# Minibinder design against a Caulobacteraceae HPt protein

The target was a Caulobacteraceae protein containing a histidine-containing phosphotransfer (HPt) domain, and the sequence used may represent just one domain of it.

Target sequence: MTDPLAPLKARFRLRAAEDLERLERLWTEEPDSADIRRTVHDLAGSAGIFGHPALGEAALAIDDRYASGGHPEQPQMDLLLQRLREAAG

The starting design was a helical minibinder of 92 residues: SDRRARRLRRKVVEFLRELSRHPGDPDEVFEQYFPPDSPFSLDEILDAIRRRLRQMFDDPDDPDVEAELDPFLEWVVEQFARRFRRARRRRR

Predicted starting complex, target first:
């Protein structure tokens, strides 16, 4: 039996690795960058579907913070980065 | 209309999530979410799935993204074809 989602799951793991590198750089160098918000929003919508519910929850928490007009806190970002390391594998 | 489209979009998300959880039984997951008496046509299902997957990979104009979606969408078409073949055999 072949998993029909296997190629898309593999693509998501590569994206998680790319997002990890992007967010590590941006959070250090440009913590107000709109690219952080966009990346987090996309992860919130996709990670749970591809078998990473903990990553999705961490991203959603930050996404909700932005939607309330706030800015992510360091512990929220630290958790997201940890979940990205786990997903990238 | 809008309610139908929202119901289909929610159903597609749930289908993809469950399919991801059960990679050994993909045909059964498809039947669970899109049984023969489902109100949605093949075209509606394919469009909703394609739209959702394109949003996830955030590159709607990249031909490489479309090529990566094709094998999955072809699998969905095959699931529909199997349903129609089985139904026609029962009628005879």
């Amino acid at each position: 039996m072949t998993d029909p989602l296997a190629p898309l799951k593999a693509r998501f793991r590569l994206r998680a690795a790319e997002d990890l590198e992007r967010l590590e750089r941006l959070w250090t160098e440009e913590p107000d960058s709109a690219d952080i918000r966009r990346t987090v929003h996309d992860l919130a919508g996709s990670a749970g579907i591809f078998g990473h519910p903990a990553l999705g929850e961490a991203a959603l928490a930050i996404d909700d913070r932005y939607a309330s007009g706030g800015h992510p806190e360091q512990p929220q970002m630290d958790l997201l980065l940890q979940r990205l390391r786990e997903a990238a594998g | 209309s809008d309610r139908r489209a929202r119901r289909l979009r929610r159903k597609v998300v749930e289908f993809l999530r469950e399919l991801s959880r059960h990679p050994g039984d993909p045909d059964e997951v498809f039947e669970q979410y899109f049984p023969p008496d489902s109100p949605f046509s093949l075209d509606e299902i394919l469009d909703a799935i394609r739209r959702r997957l394109r949003q996830m990979f955030d590159d709607p104009d990249d031909p490489d993204v479309e090529a990566e979606l094709d094998p999955f969408l072809e699998w969905v078409v095959e699931q529909f074809a199997r349903r129609f073949r089985r139904a026609r055999r029962r009628r005879r």

The site lay mainly on two helical stretches of the target. One presented Pro4, Leu5, Leu8 and Phe12 alongside the charged Arg11 and Arg15, and the other Gly45, Ser46, Gly48, Ile49 and Phe50. All structures and binding outcomes here are predictions, with no experimental measurements behind them. Each design was made from, and compared with, the best so far, called the incumbent.

## Binder helix 3 and its neighbours

The first design changed binder leucine 16 to lysine and leucine 53 to phenylalanine. Leu16 had grazed target Leu5 and Ile49, while Leu53 had rested against target Leu8. The target was predicted to find this a far looser partner, and the starting design stayed. The variant could not be placed reliably, so no contacts explained the loss. A charge beside nonpolar residues may have been costly, but the two substitutions were not separated here.

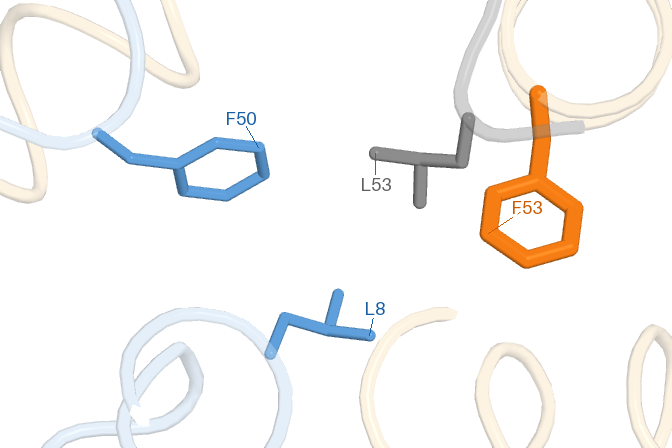
Leucine 53 to phenylalanine, overlaid on the earlier pose near target Leu8 and Phe50, with the old side chain gray, the new one orange and target residues blue. Throughout, dashed lines are the polar contacts of just the one model drawn; only those that persist from model to model count as bonds in the text.

The next design changed binder methionine 56 to leucine and glutamate 68 to glutamine. Met56 had touched target Ser46, Ile49 and Phe50, its backbone hydrogen-bonding to Arg15, and Glu68 had formed a salt bridge with target Arg11. Modelled recognition of the target deteriorated, and the pair was dropped. Both new side chains kept their packing partners, but the hydrogen bond and salt bridge disappeared. Either loss could have mattered.

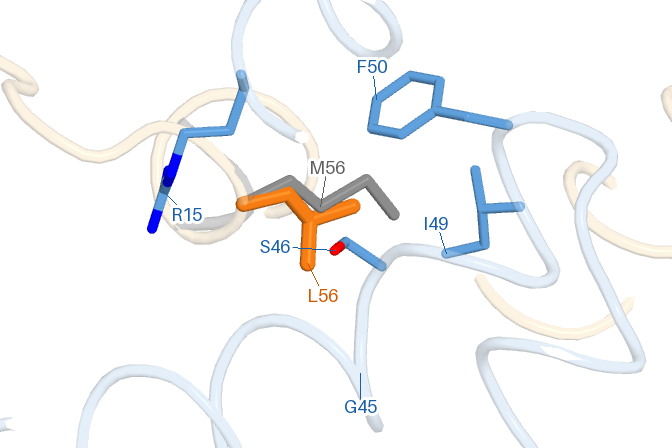
Methionine 56 to leucine, with target Arg15, Ser46, Ile49 and Phe50.

Binder valine 13 to alanine came with phenylalanine 57 to leucine. Val13 had contacted target Ile49, and Phe57 had sat among target Leu8, Arg11, Phe12 and Phe50. This interface was predicted to bind worse, leaving the incumbent in place. Ala13 scarcely reached Ile49 and Leu57 lost Phe12, suggesting that smaller side chains covered the site less well, despite new contacts elsewhere.

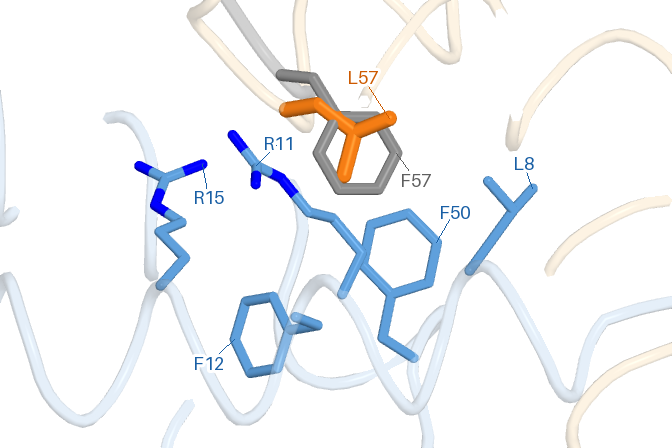
Phenylalanine 57 to leucine, with target Leu8, Arg11, Phe12 and Phe50.

Binder methionine 56 to isoleucine revisited the residue that met target Arg15, Ser46, Ile49 and Phe50. Computed binding improved, and this design became the incumbent. Ile56 kept the backbone hydrogen bond to Arg15 and the contacts with Ser46 and Phe50, while binder Leu16 took up packing against Ile49. Isoleucine is less flexible than methionine and may have cost less to hold in place.

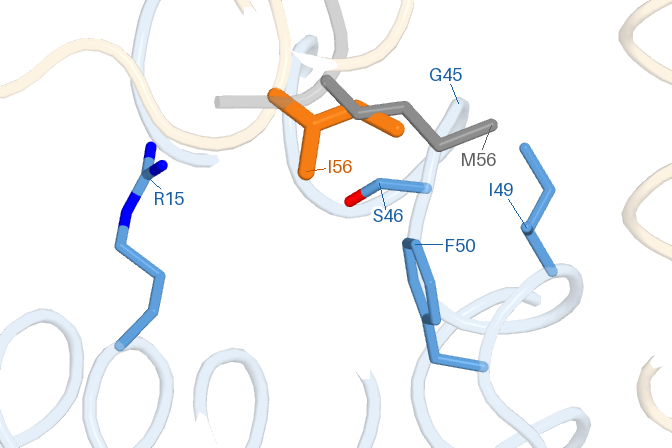
Methionine 56 to isoleucine, with target Arg15, Ser46, Ile49 and Phe50.

Binder leucine 53 to phenylalanine was then made alone, at the residue lying against target Leu8. It strengthened the predicted association and was carried forward. The ring reached target Phe50 as well as Leu8, plausibly bridging the two halves of the site. This pointed to Lys16 as the likelier problem in the first design, although position 56 had since changed.

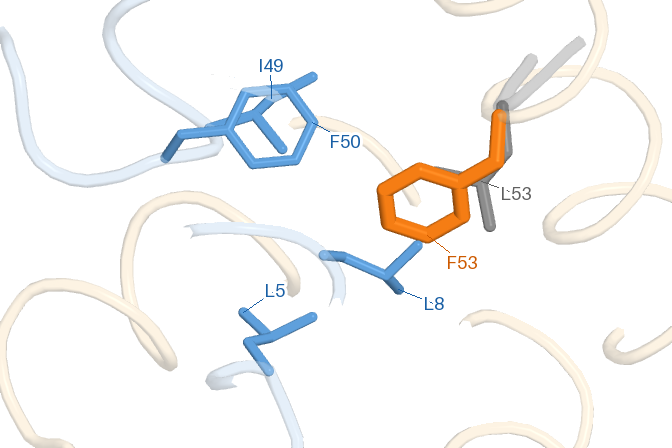
Leucine 53 to phenylalanine, with target Leu5, Leu8, Ile49 and Phe50.

Binder glycine 24 to aspartate was paired with valine 65 to leucine. Gly24, in a loop, had lacked a steady partner, and Val65, in helix 4, had touched target Arg11. Predicted affinity increased, and both were kept. Asp24 only brushed target Met1, Leu65 stayed against Arg11, and binder Arg17 gained contact with target Gly48. Leucine's greater preference for helices may have helped, but neither substitution could be credited alone.

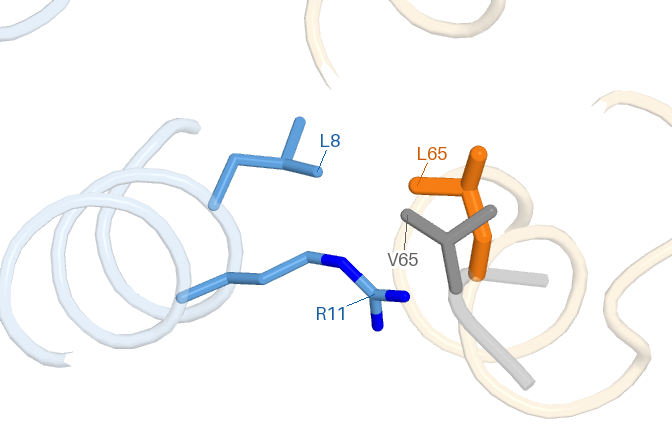
Valine 65 to leucine, with target Leu8 and Arg11.

The following design returned binder phenylalanine 53 to leucine, replacing the ring that met target Leu8 and Phe50. The target was expected to find it a looser partner, so Phe53 stayed. Leu53 reached only Leu8, again suggesting that the span to Phe50 mattered.

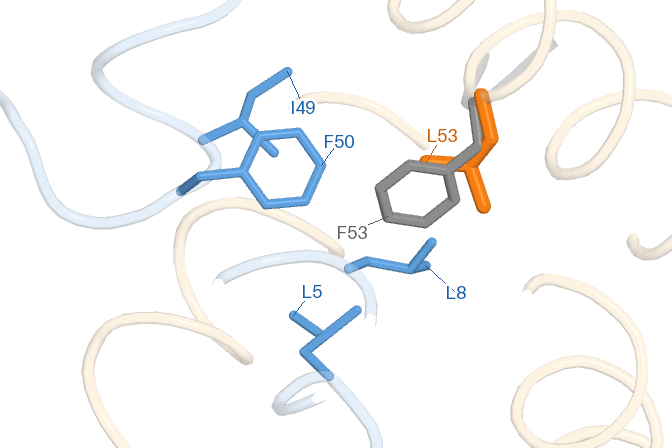
Phenylalanine 53 to leucine, with target Leu5, Leu8, Ile49 and Phe50.

## The surface around target Leu5 and Ile49

Binder leucine 16 to isoleucine, in helix 1, accompanied phenylalanine 72 to tyrosine, in helix 4. Leu16 had contacted target Ile49, and Phe72 had covered target Pro4 and Leu5. Predicted recognition deteriorated sharply, and neither was kept. Tyr72 retained both partners and Ile16 added Leu5, but binder Arg17 lost target Gly48 and Ile49. Either altered branching or a hydroxyl on a nonpolar patch could have been responsible.

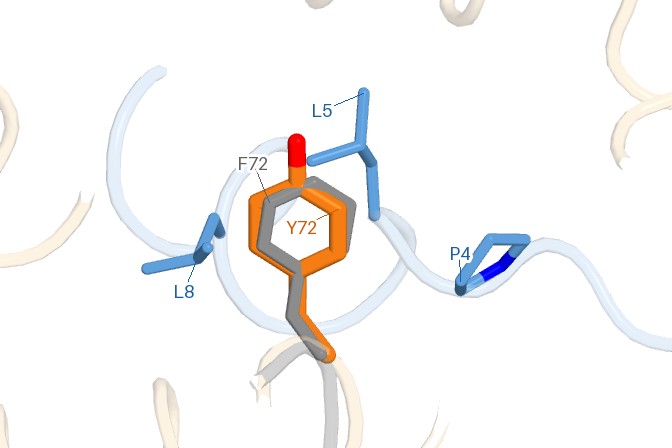
Phenylalanine 72 to tyrosine, with target Pro4, Leu5 and Leu8.

Binder leucine 16 to valine changed that same neighbour of target Ile49 on its own. The modelled interface bound far worse, and Leu16 remained. Val16 touched target Leu5 and Ile49, while binder Leu19 lost target Pro4 and other contacts formed, which hardly explained so large a drop. Valine and isoleucine both branch next to the backbone, a shape that may have fitted this spot poorly.

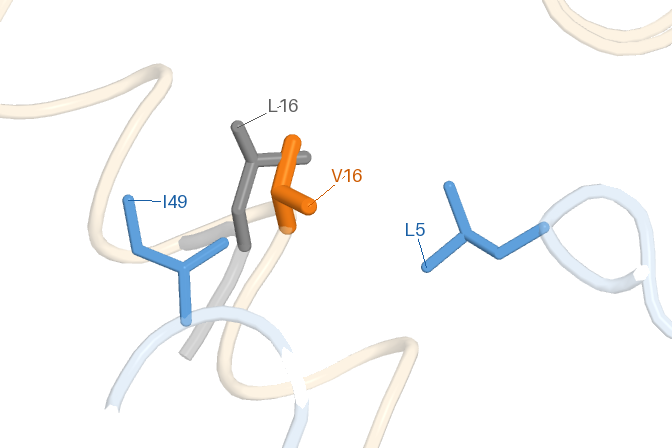
Leucine 16 to valine, with target Leu5 and Ile49.

## The aromatic centre and the periphery

Binder phenylalanine 57 to valine was combined with glutamate 68 to lysine. Phe57 had met target Arg11, Phe12 and Phe50, while Glu68 had touched target Pro7 and paired with the charge of Arg11. Computed binding was severely impaired, and the incumbent stood. Val57 only skimmed target Arg15 and Phe50, and Lys68 lay against target Pro7, Leu8 and Arg11 without a salt bridge. Lost aromatic packing and charge repulsion were both plausible causes.

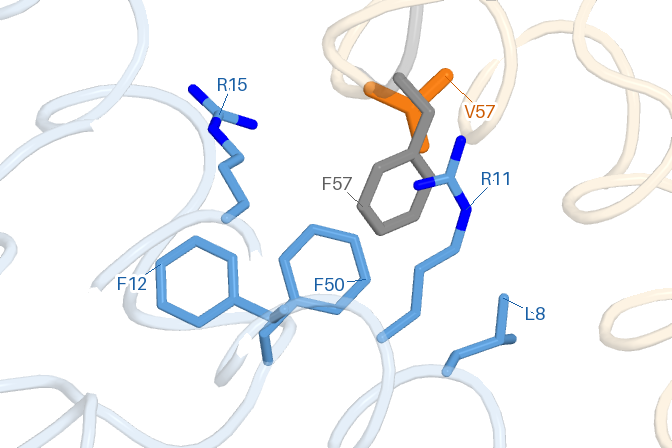
Phenylalanine 57 to valine, with target Arg11, Phe12, Arg15 and Phe50.

Another design changed binder aspartate 27 to glycine and arginine 52 to isoleucine. Asp27, in helix 2, had grazed target Met1. Arg52, in helix 3, had touched target Ile49 and hydrogen-bonded to the backbone of Gly45. The pair strengthened the predicted association and entered the incumbent. Gly27 had no lasting partner and Ile52 scarcely met Ile49, so the contacts did not explain the gain.

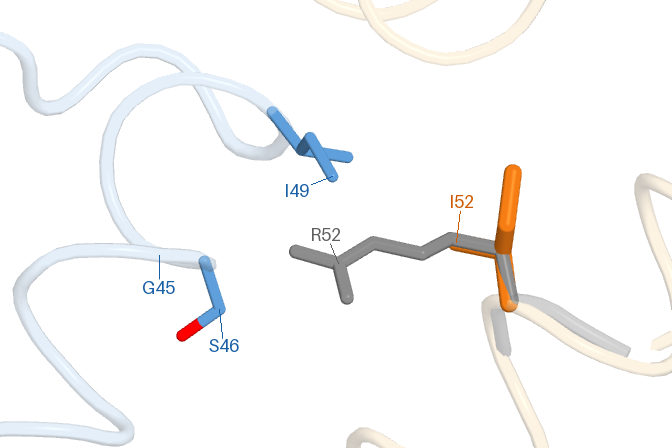
Arginine 52 to isoleucine, with target Gly45, Ser46 and Ile49.

Binder arginine 3 to glutamate reversed a charge in helix 1 that had made no consistent target contact. Predicted affinity roughly matched that of the incumbent, which was retained. Glu3 also found no partner, probably because it lay too far from the site.

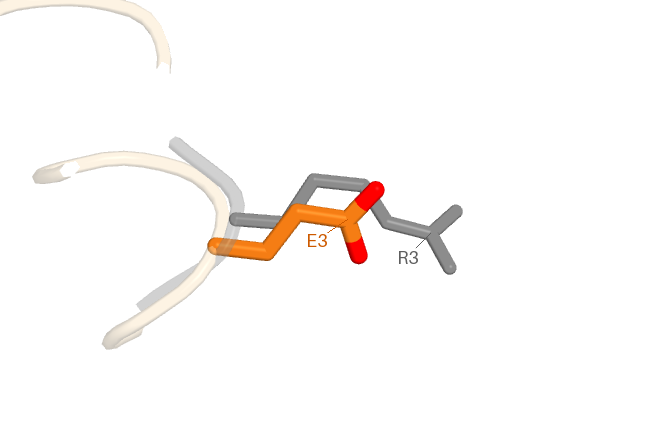
Arginine 3 to glutamate, with no target residue near enough to draw.

Binder phenylalanine 57 to tyrosine added a hydroxyl to the ring lying against target Arg11, Phe12 and Phe50. The target was predicted to find this a looser partner, and it was set aside. Tyr57 kept those contacts, added target Arg15, and hydrogen-bonded to the target backbone at Leu8 and Phe12. The new bonds may not have repaid the cost of stripping water from the hydroxyl.

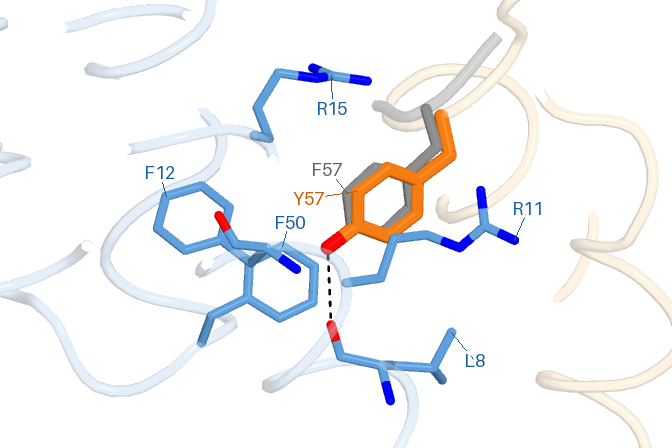
Phenylalanine 57 to tyrosine, with target Leu8, Arg11, Phe12, Arg15 and Phe50.

Binder phenylalanine 57 to alanine came with aspartate 64 to glutamine. Phe57 had the same three partners, and Asp64, in helix 4, had only brushed target Arg11. Modelled recognition deteriorated greatly, and both were discarded. Gln64 stayed marginal, Ala57 merely grazed target Arg15, and binder Asp58 came near the like-charged target Glu18. Removing the ring seemed the likelier cause, though it was not isolated.

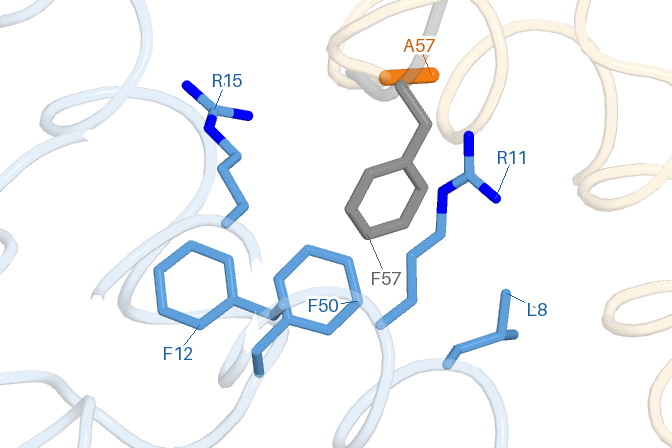
Phenylalanine 57 to alanine, with target Arg11, Phe12, Arg15 and Phe50.

Binder isoleucine 56 to valine and phenylalanine 57 to leucine altered neighbours that together had engaged target Arg11, Phe12, Arg15, Ser46 and Phe50. The interface was computed to bind worse, and the incumbent held. Val56 lost the backbone hydrogen bond to Arg15, although Leu57 kept its packing partners, added target Leu8 and made backbone bonds to both arginines. Smaller side chains may have filled the site less snugly, and binder Asp59 also approached target Glu18.

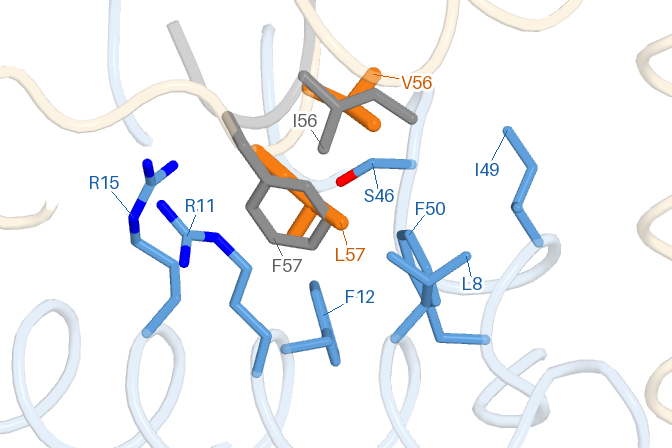
Isoleucine 56 to valine and phenylalanine 57 to leucine, with target Arg11, Phe12, Arg15, Ser46 and Phe50.

Binder valine 13 to isoleucine enlarged a helix 1 residue that had rested on target Ile49. Predicted binding was essentially preserved, and Val13 was retained. Ile13 met Ile49 only lightly and binder Arg17 lost target Gly48, suggesting some tolerance along this edge.

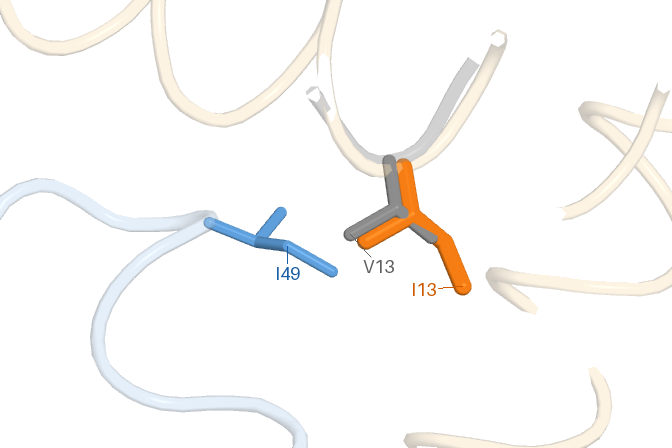
Valine 13 to isoleucine, with target Ile49.

## The whole interface

The best design carried glycine 24 to aspartate, aspartate 27 to glycine, arginine 52 to isoleucine, leucine 53 to phenylalanine, methionine 56 to isoleucine and valine 65 to leucine. It was predicted to bind far better than the start, with a confidently modelled interface.

Final sequence: SDRRARRLRRKVVEFLRELSRHPDDPGEVFEQYFPPDSPFSLDEILDAIRRIFRQIFDDPDDPDLEAELDPFLEWVVEQFARRFRRARRRRR

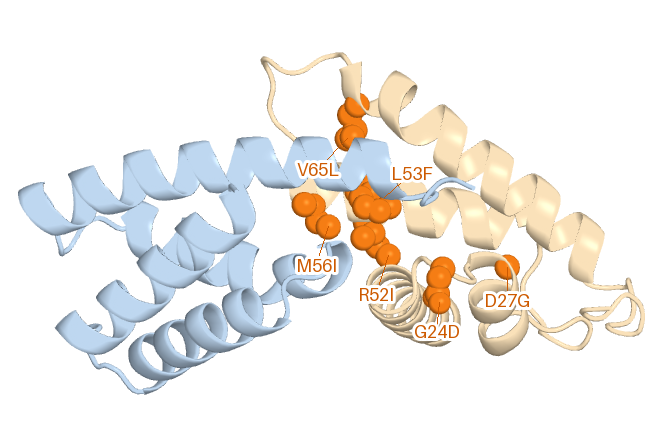
The final complex, with the target pale blue, the binder pale orange and side chains that differ from the start as orange spheres.

The predictions favored a hydrophobic centre on binder helix 3: phenylalanine at 53 spanning target Leu8 and Phe50, isoleucine at 56 with its backbone bonded to target Arg15, and phenylalanine at 57 against target Arg11, Phe12 and Phe50. They also favored leucine at binder position 16, beside target Ile49. Around that centre, binder Leu19, Phe72 and Trp75 covered the target's Pro4 and Leu5 patch, while binder Leu65 and the acidic Asp62 and Glu68 met target Arg11, although none of these was tested alone.

The predictions argued against leucine at binder position 53, tyrosine at 57 and valine at 16. With less certainty, because the substitutions came in pairs, they also disfavored smaller side chains at 57, leucine or valine at 56, lysine or isoleucine at 16, and loss of the negative charge at 68.